Designing an antibody against a plasmid stabilization protein

The target is a plasmid stabilization protein from a Bacillota bacterium, and the sequence used may be just one domain of it. The site is a helical surface mixing charged, polar and hydrophobic side chains. The binder is an antibody Fv, whose CDR loops are H1 to H3 on the heavy chain and L1 to L3 on the light chain.

Target sequence: MNSEKTYLVLWTQSAQQDLARIIEFIARDNEANSKKLYKTVVRKAENLWQLPSQGRIAPELMDFGVEFYRELVISSWRLVYKVETERVLILAIFDGRRNVEDILFERLINDRGH

Starting design: VH: EVKLQESGGGLVQPGGSLKLSCATSGFTSIVAQLYWVRQTPEKRLEWVAYIFLRSGYTYYPDTVKGRFTISRDNAKNTLYLQMSRLKSEDTAMYYCARFDYLNPKLYWGQGTTVTVSS VL: DIVLTQSPSSLSASLGDTITITCHASQNIDDDLSWYQQKPGNIPKLLIYKASTLHTGVPSRFSGSGSGTGFTLTISSLQPEDIATYYCQQDFSNPLTFGGGTKLEIK

Predicted starting complex, target first:
């Protein structure tokens, strides 16, 4: 990719659910920290419009030869996305201690026609 | 196109009760807060309740806590404010508002007037 | 709750003037401040967000500046349609809160 190409950044419903859950969970204990996290996440996700390759390939998936998914690490959270020809799809946000492979497979299996 | 439309305002005696409604439509994001914000006769803007859209957790300032209840009906995309033990200082224009986290801005309804007077 | 204190509470100016309105936050709010215009009988209308970013369709004679605790709204080349009350609003922390408002009149 060169610096002239741009991408439309889109949030899947699953990724929106993830973000909402995280914001609301943190806000119960620390409202200011919740606001900081969401702003950081949204800003970094939106910056993918110019340079979607800035995220790394999810390490768990490299061992299986799956290189379509990239991630940003934001504080203790992982934001997983897929780069398509003219857009970037934000697919999931989860605690960095969780296995991204399990989350993606769960999402892929549950995405049959719904 | 996003829309918020309040209803249910009116004239109420002190100590009375009133339930406001706000119909919402046209929103695609689920990462949001819904607010009731009032504008006093002195033109001050004050939040009186908010609710997280997804979880439904609710919050109130001390001035209305125990007297006001914010709630929503998921099936109807409607936000409510149940007001009880109304005081003259609750007289205001009440706005429904929505704060969208993915596009950080506050969307306003048209307002509904509540007058608490003998 | 974060308290926003606006100054002045009211202001009278002539057409063509440049005026400034200030908003002071009770704690650091980075650049998480918006400015709203409310004309009589209307709902509040967004002018500026992120302290200095002009909202779509707002005339360039409106500008905002500041960060941390001190913020300024500037209106240059004052026009008759600028008669309104102006409010600042923060989204740094829950709940969202508003300044007390500044009523602008044209003499």
């Amino acid at each position: 990719m060169n610096s002239e190409k741009t991408y439309l950044v889109l949030w899947t419903q699953s990724a929106q659910q993830d973000l909402a859950r995280i914001i609301e969970f943190i806000a119960r204990d620390n409202e200011a920290n919740s606001k900081k996290l969401y702003k950081t996440v949204v800003r970094k996700a939106e910056n993918l419009w110019q340079l979607p390759s800035q995220g790394r390939i999810a390490p768990e998936l490299m061992d299986f030869g799956v290189e379509f998914y990239r991630e940003l690490v934001i504080s203790s959270w992982r934001l997983v996305y897929k780069v398509e020809t003219e857009r970037v799809l934000i697919l999931a946000i989860f605690d960095g201690r969780r296995n991204v492979e399990d989350i993606l497979f769960e999402r892929l299996i549950n995405d049959r026609g719904h | 196109e996003v829309k918020l439309q309040e209803s249910g305002g009116g004239l109420v005696q002190p100590g009375g009760s009133l339930k406001l409604s706000c119909a919402t439509s046209g929103f695609t994001s689920i990462v949001a807060q819904l607010y009731w914000v009032r504008q006093t006769p002195e033109k001050r803007l004050e939040w009186v309740a908010y609710i997280f859209l997804r979880s439904g957790y609710t919050y109130y300032p001390d001035t209305v806590k125990g007297r006001f209840t914010i709630s929503r009906d998921n099936a109807k995309n409607t936000l409510y404010l149940q007001m009880s033990r109304l005081k003259s200082e609750d007289t205001a224009m009440y706005y429904c508002a929505r704060f969208d986290y993915l596009n950080p801005k506050l969307y306003w309804g048209q307002g509904t007037t509540v007058t608490v007077s003998s | 709750d974060i308290v926003l204190t606006q100054s002045p509470s009211s202001l009278s100016a002539s057409l063509g003037d440049t005026i400034t309105i200030t908003c002071h936050a009770s704690q650091n709010i980075d650049d998480d401040l918006s400015w709203y215009q409310q004309k009589p009988g209307n709902i509040p209308k967004l002018l500026i967000y992120k302290a200095s970013t002009l909202h779509t369709g707002v005339p360039s004679r409106f500008s905002g500046s500041g960060s941390g605790t001190g913020f300024t709204l500037t209106i240059s080349s004052l026009q008759p349609e600028d008669i309104a009350t102006y409010y600042c609003q923060q989204d740094f922390s829950n709940p969202l809160t508003f300044g007390g408002g500044t009523k602008l009149e044209i003499k």

All structures and outcomes here come from computational prediction, so real binding may differ. Numbering is sequential along each chain, with no antibody scheme applied. Binder residues are marked heavy-chain or light-chain. Each round alters the best design so far and is compared with it.

1. What does heavy-chain Y101Q+L102V, in H3, do to the starting design? The variant underperforms it by a wide margin in silico. Heavy-chain Y101 originally packs against target I23 and Y38, and heavy-chain L102 against target W11 and Q16. With the smaller side chains, the binder cannot be placed reliably. Lost hydrophobic surface is a plausible cause, though the two substitutions cannot be judged separately here.

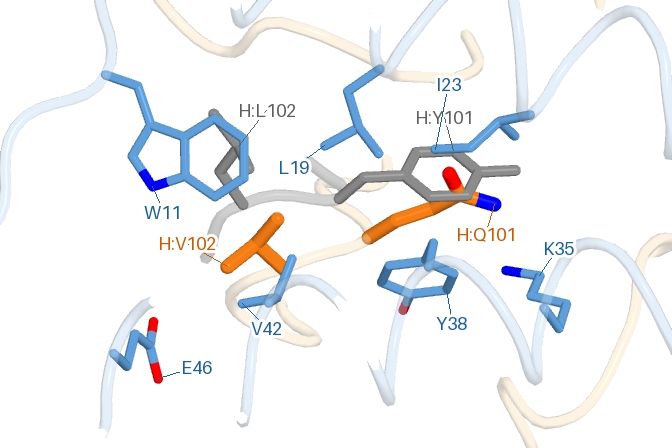
Heavy-chain Y101Q+L102V, laid onto the earlier pose, near target W11, I23 and Y38, with old side chains gray, new ones orange and target residues blue. In every panel, a dashed line is a polar contact in that particular model; the text goes by what most predictions agree on, which may be fewer bonds.

2. How does heavy-chain Y101V fare alone? It also underperforms badly in silico, and its pose is uncertain. Valine is hydrophobic but much shorter than tyrosine, which suggests that packing against target I23 and Y38 takes the reach and broad face of a ring.

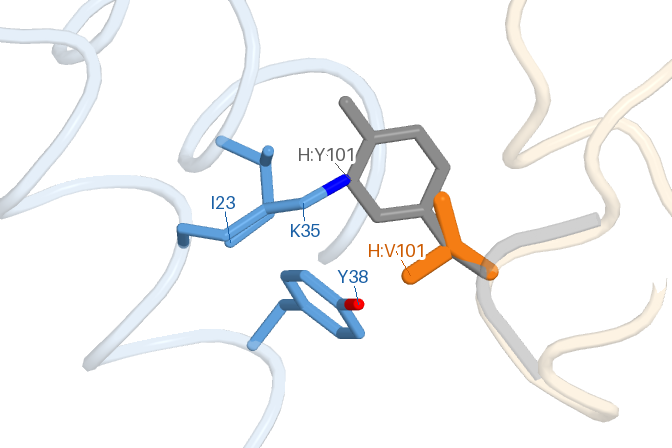
Heavy-chain Y101V with target I23, K35 and Y38.

3. What happens with heavy-chain R54T+Y101V, spanning H2 and H3? In silico, the pair heavily underperforms the best design so far. Heavy-chain R54 hydrogen-bonds to target Q17, packs on A20 and R21, and forms a salt bridge with E24, although it lies near the like charge of R21. The variant has no dependable pose. Since heavy-chain Y101V causes a large drop by itself, little can be learned about the threonine.

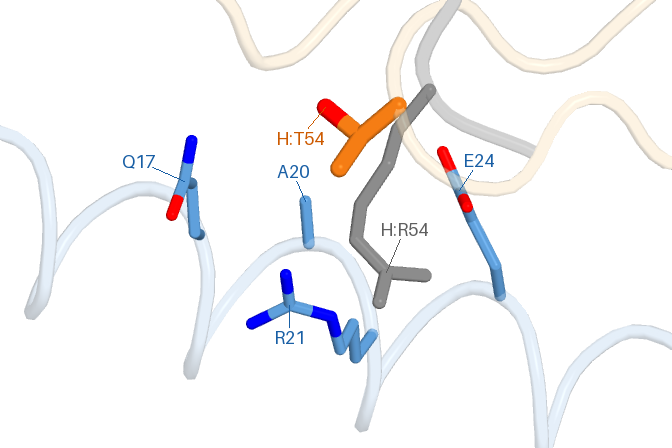
Heavy-chain R54T with target Q17, A20, R21 and E24.

4. What is the effect of heavy-chain I30S, in H1? This substitution underperforms sharply in silico. The isoleucine packs against target Q16 and Q17 while its backbone hydrogen-bonds to Q16, and with serine the placement becomes unreliable. Serine has the same backbone groups, so the missing nonpolar bulk is the likelier cause.

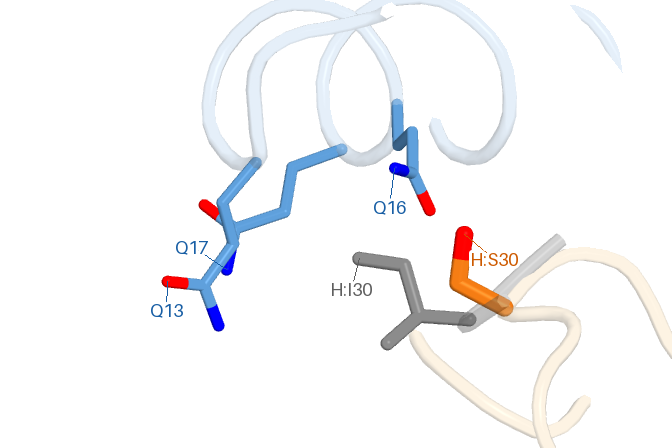
Heavy-chain I30S with target Q13, Q16 and Q17.

5. How does light-chain N94H, in L3, compare? It underperforms in silico. The asparagine simply rests against target E31, whereas histidine keeps that packing and adds hydrogen bonds to E31 from its backbone and side chain. These contacts do not explain the drop, a reminder that extra hydrogen bonds need not improve a design.

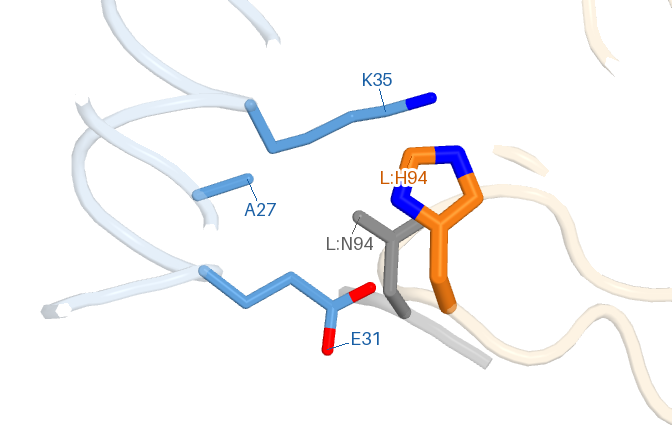
Light-chain N94H with target A27, E31 and K35.

6. What comes of heavy-chain L102F, in H3? The design underperforms by a large margin in silico. Leucine sits against target W11 and Q16, but no trustworthy pose emerges with phenylalanine. The larger, stiffer side chain may be hard to accommodate between the loop and the target.

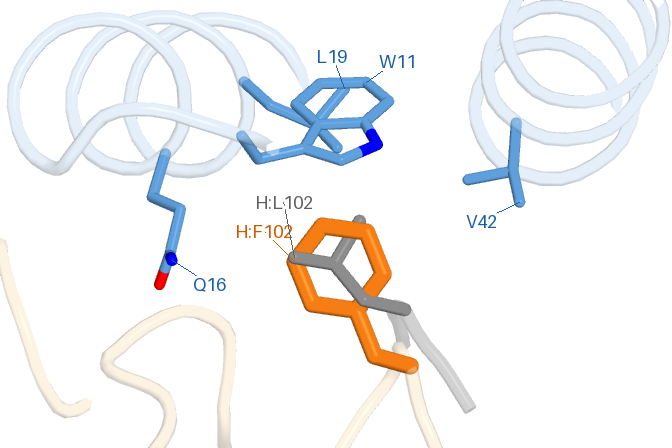
Heavy-chain L102F with target W11, Q16, L19 and V42.

7. Where does light-chain F92Y, in L3, leave the design? It underperforms the best design so far in silico. Phenylalanine only grazes target K35 and K39, and tyrosine does the same. The added hydroxyl gains no evident partner, and the contacts offer no clear reason for the decline.

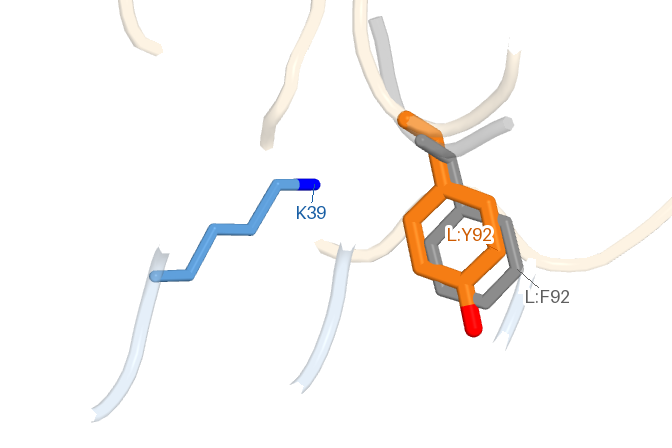
Light-chain F92Y with target K39.

8. What follows from heavy-chain S29F+R54K, in H1 and H2? The prediction has it underperforming severely, with no settled pose. Heavy-chain S29 only brushes target Q16, and phenylalanine adds considerable bulk there. Lysine keeps the charge of heavy-chain R54 but lacks the broad guanidinium group suited to engaging target Q17 and E24. Either change could be responsible.

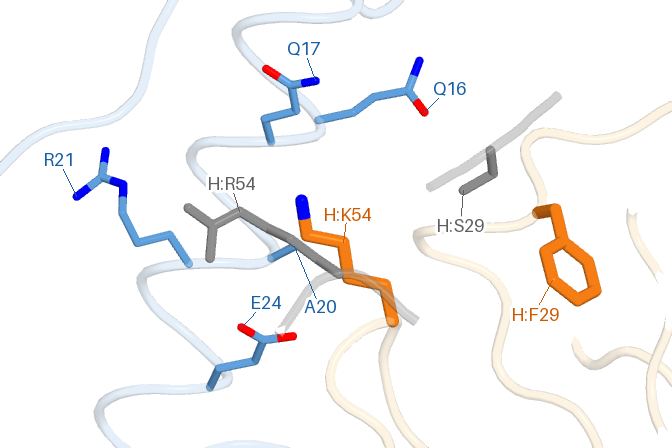
Heavy-chain S29F+R54K with target Q16, Q17, R21 and E24.

9. How does the design respond to light-chain S93T, in L3? It underperforms in silico. Serine lies at the fringe of target E31, A32 and K35, and the threonine variant cannot be positioned with confidence. Branching next to the backbone might disturb the loop, but such light contacts leave the cause open.

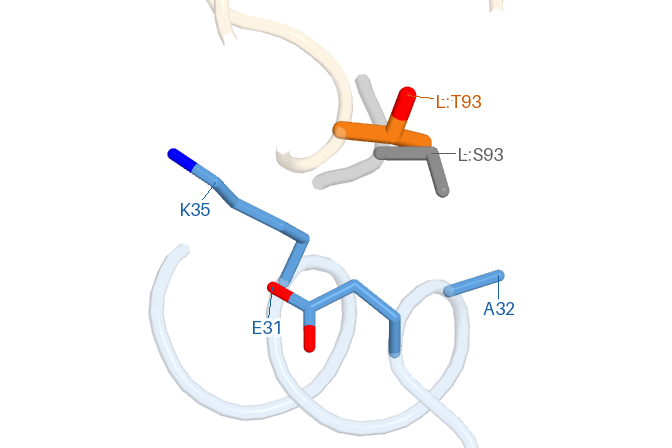
Light-chain S93T with target E31, A32 and K35.

10. What about heavy-chain S29Q+L53Y, in H1 and H2? This pair underperforms in silico. Heavy-chain position 29 loses its faint contact with target Q16, while position 53, previously without a steady contact, now skims E24. The binder shifts, so heavy-chain I30 gives up its backbone hydrogen bond to target Q16 and its packing on Q17, and meets L19 and Y38 instead. Heavy-chain V31 moves from target Q16 to I23. Neither substitution can be singled out as the cause.

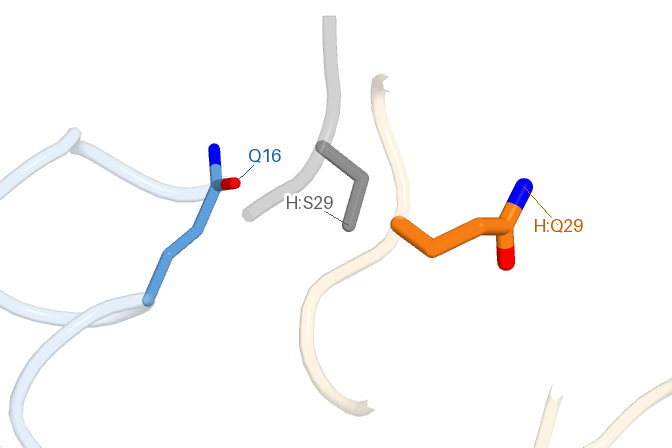
Heavy-chain S29Q with target Q16.

11. How do heavy-chain P104R + light-chain S93H, in H3 and L3, perform together? They roughly match the best design so far in silico and are not kept. Both positions go from marginal contact to packing, the arginine against target Y38 and the histidine against A32. Meanwhile, heavy-chain R54 loses its salt bridge with target E24, so gains and losses may cancel.

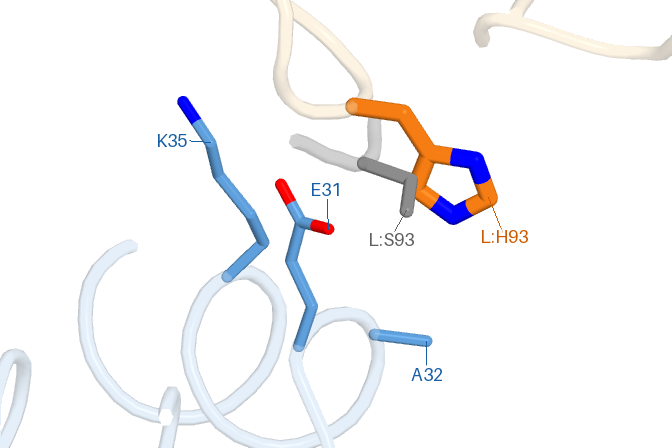
Light-chain S93H with target E31, A32 and K35.

12. What results from heavy-chain S29N + light-chain F92Q, in H1 and L3? In silico, the variant greatly underperforms. The original residues make only glancing contact, the serine with target Q16 and the phenylalanine with K35 and K39, yet replacing both leaves the pose unresolved. The contacts account for little of this, and loop shape may be involved.

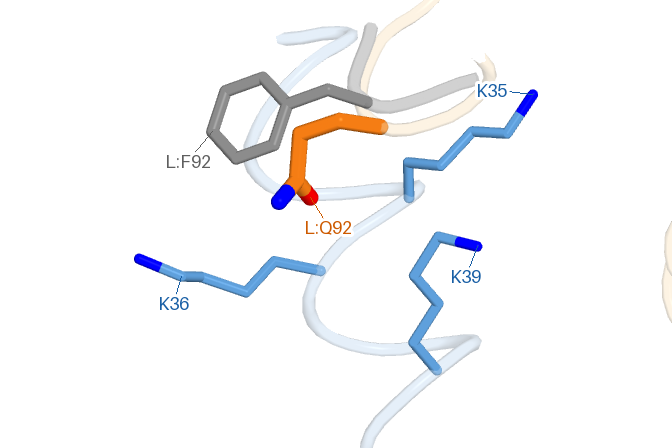
Light-chain F92Q with target K35, K36 and K39.

13. How does heavy-chain I30T+S55N, in H1 and H2, turn out? It underperforms steeply in silico and has no credible pose. Threonine offers less nonpolar surface than isoleucine to target Q16 and Q17, echoing round 4. Heavy-chain S55 hydrogen-bonds to target E24 through both backbone and hydroxyl, a compact arrangement that asparagine may not reproduce. The share due to each is unknown.

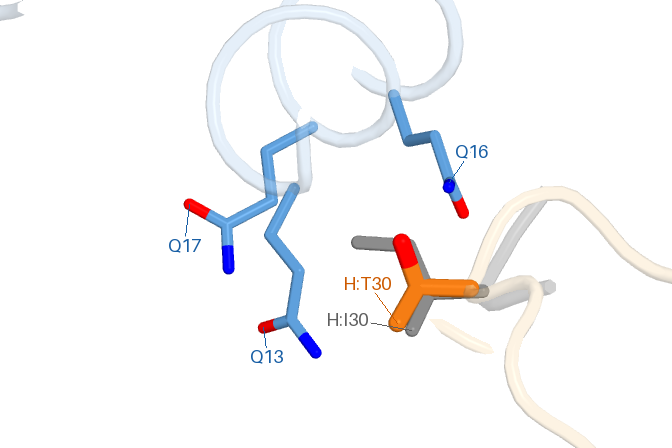
Heavy-chain I30T with target Q13, Q16 and Q17.

14. What does heavy-chain Q33I, in H1, bring? It outperforms the starting design in silico and is carried forward as the best design so far. Glutamine just reaches target K35, while isoleucine has no consistent target contact. Elsewhere, light-chain N94 gains a hydrogen bond to target E31, and light-chain D32 stops packing on K39. The benefit appears indirect, perhaps because a hydrophobic side chain supports the neighbouring loops better.

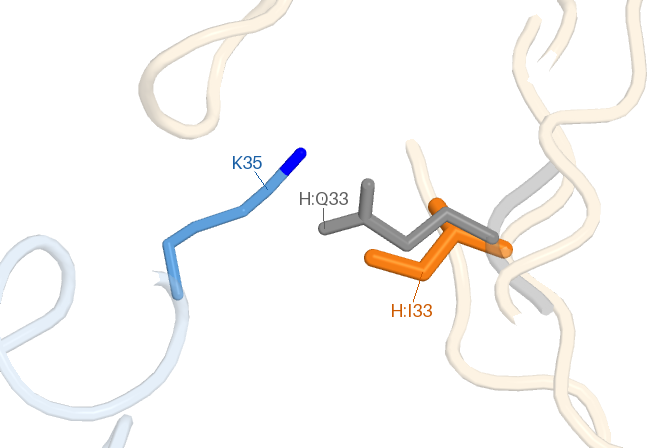
Heavy-chain Q33I with target K35.

15. What happens when heavy-chain L102G + light-chain N94R are added, in H3 and L3? The pair outperforms the best design so far in silico and is kept along with heavy-chain Q33I. Glycine gives up the leucine's packing on target W11 and Q16 and only brushes Y38. Arginine retains the packing and backbone hydrogen bond at target E31, but its side chain now bonds to the backbone of A27 instead of to E31.

The binder also shifts. Heavy-chain V31 trades target Q16 and L19 for I23 and Y38, while heavy-chain I30 gains A20 and loses its backbone hydrogen bond to Q16. A more flexible H3 and a longer reach from L3 may together allow this fit, but neither substitution is tested alone.

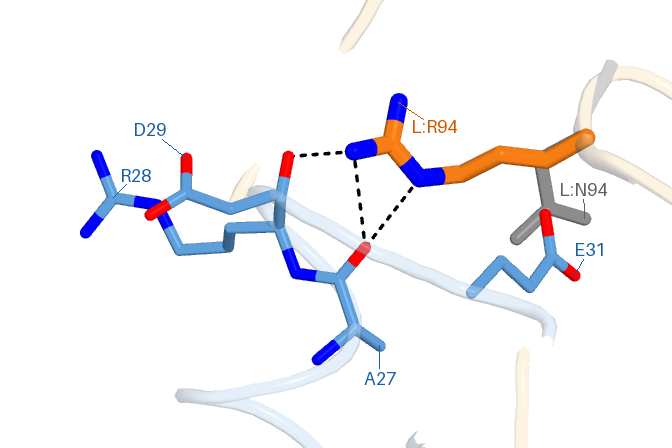
Light-chain N94R, with the old binder laid onto the new pose, near target A27, R28, D29 and E31.

16. How does light-chain D91Y, in L3, affect this design? It underperforms in silico. The aspartate, salt-bridged to target K39 at the start, now bonds to K35 through its backbone, and tyrosine preserves that bond. Heavy-chain I30 exchanges target Q17 for W11 and L19, and heavy-chain Y101 loses a backbone hydrogen bond to Y38. A small acidic residue probably suits this lysine-rich patch better than a neutral ring.

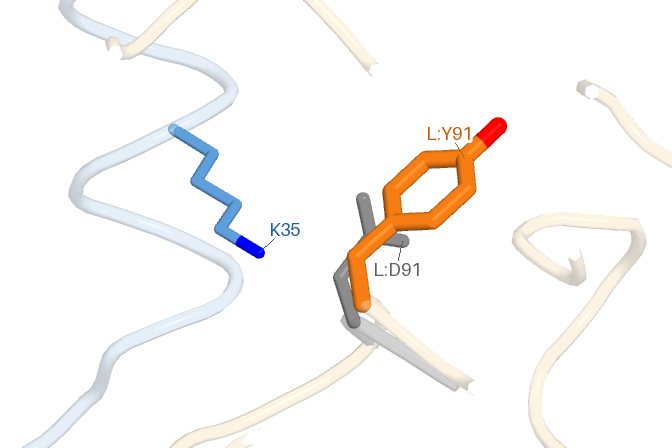
Light-chain D91Y with target K35.

17. What is the result of light-chain F92K, in L3? It runs about level with the best design so far in silico and is not adopted. The position's slight contact moves from target K35 to N30. Light-chain D91 swaps its backbone bond to target K35 for a salt bridge, and light-chain K50 is no longer near the like charge of K39. Heavy-chain L53 gains a backbone bond to target E24, while heavy-chain Y101 loses its backbone bond to Y38. These changes seem to balance.

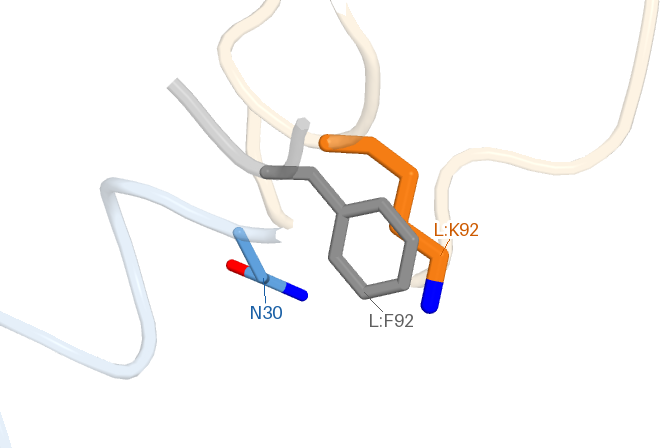
Light-chain F92K, with the old binder laid onto the new pose, near target N30.

18. How does heavy-chain G102P, in H3, fare? It underperforms dramatically in silico. Proline packs against target Y38, which glycine hardly reaches, but heavy-chain Y101 loses its backbone hydrogen bond to Y38 and light-chain R94 loses its backbone bond to E31. Proline's ring restricts the backbone, and probably keeps H3 from taking the shape this pose needs.

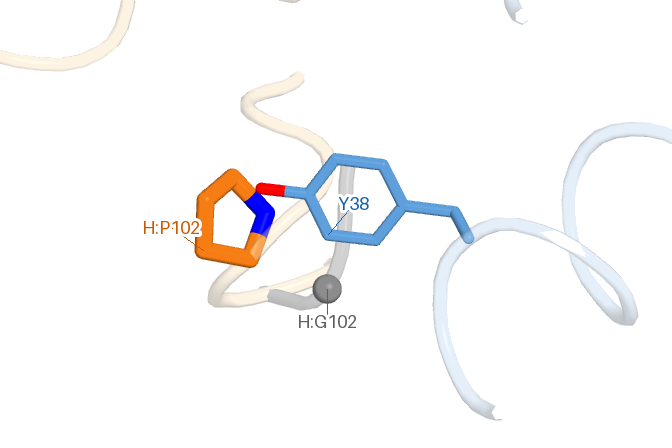
Heavy-chain G102P with target Y38.

The overall best is the round 15 design, carrying heavy-chain Q33I+L102G and light-chain N94R. It outperforms the starting design by a wide margin in silico, although confidence in its predicted interface is only moderate.

Final design: VH: EVKLQESGGGLVQPGGSLKLSCATSGFTSIVAILYWVRQTPEKRLEWVAYIFLRSGYTYYPDTVKGRFTISRDNAKNTLYLQMSRLKSEDTAMYYCARFDYGNPKLYWGQGTTVTVSS VL: DIVLTQSPSSLSASLGDTITITCHASQNIDDDLSWYQQKPGNIPKLLIYKASTLHTGVPSRFSGSGSGTGFTLTISSLQPEDIATYYCQQDFSRPLTFGGGTKLEIK

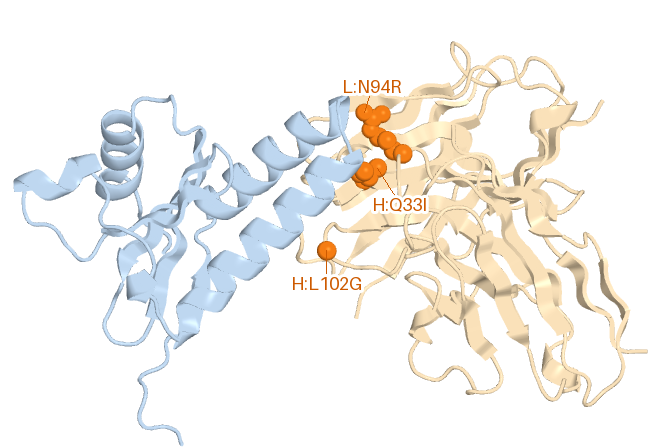
The whole final complex, with the target pale blue, the binder pale orange and side chains that differ from the start as orange spheres.

On this target, the predictions favor nonpolar packing along the helical face. Heavy-chain I30 and V31 together cover target Q16, Q17, A20, I23 and Y38. Heavy-chain Y101 lays its ring against target I23, S34, K35 and Y38, with hydrogen bonds to S34 and Y38. The aromatic heavy-chain F52 and Y57 cover target E24, A27 and R28, and heavy-chain F99 meets K35, though none of these three is varied.

The favored polar contacts are a small hydroxyl at heavy-chain S55 and the backbone of heavy-chain R54 toward target E24, an aspartate at light-chain 91 beside K35, and a long arginine at light-chain 94 spanning A27 and E31. The predictions also favor isoleucine at heavy-chain 33 and, in combination with that arginine, glycine at heavy-chain 102.

They argue against shrinking heavy-chain I30 or Y101, placing phenylalanine or proline at heavy-chain 102, and introducing tyrosine at light-chain 91 or 92. Threonine at light-chain 93 and histidine at light-chain 94 are also disfavored. An added contact is worth judging by what happens to the rest of the modelled interface.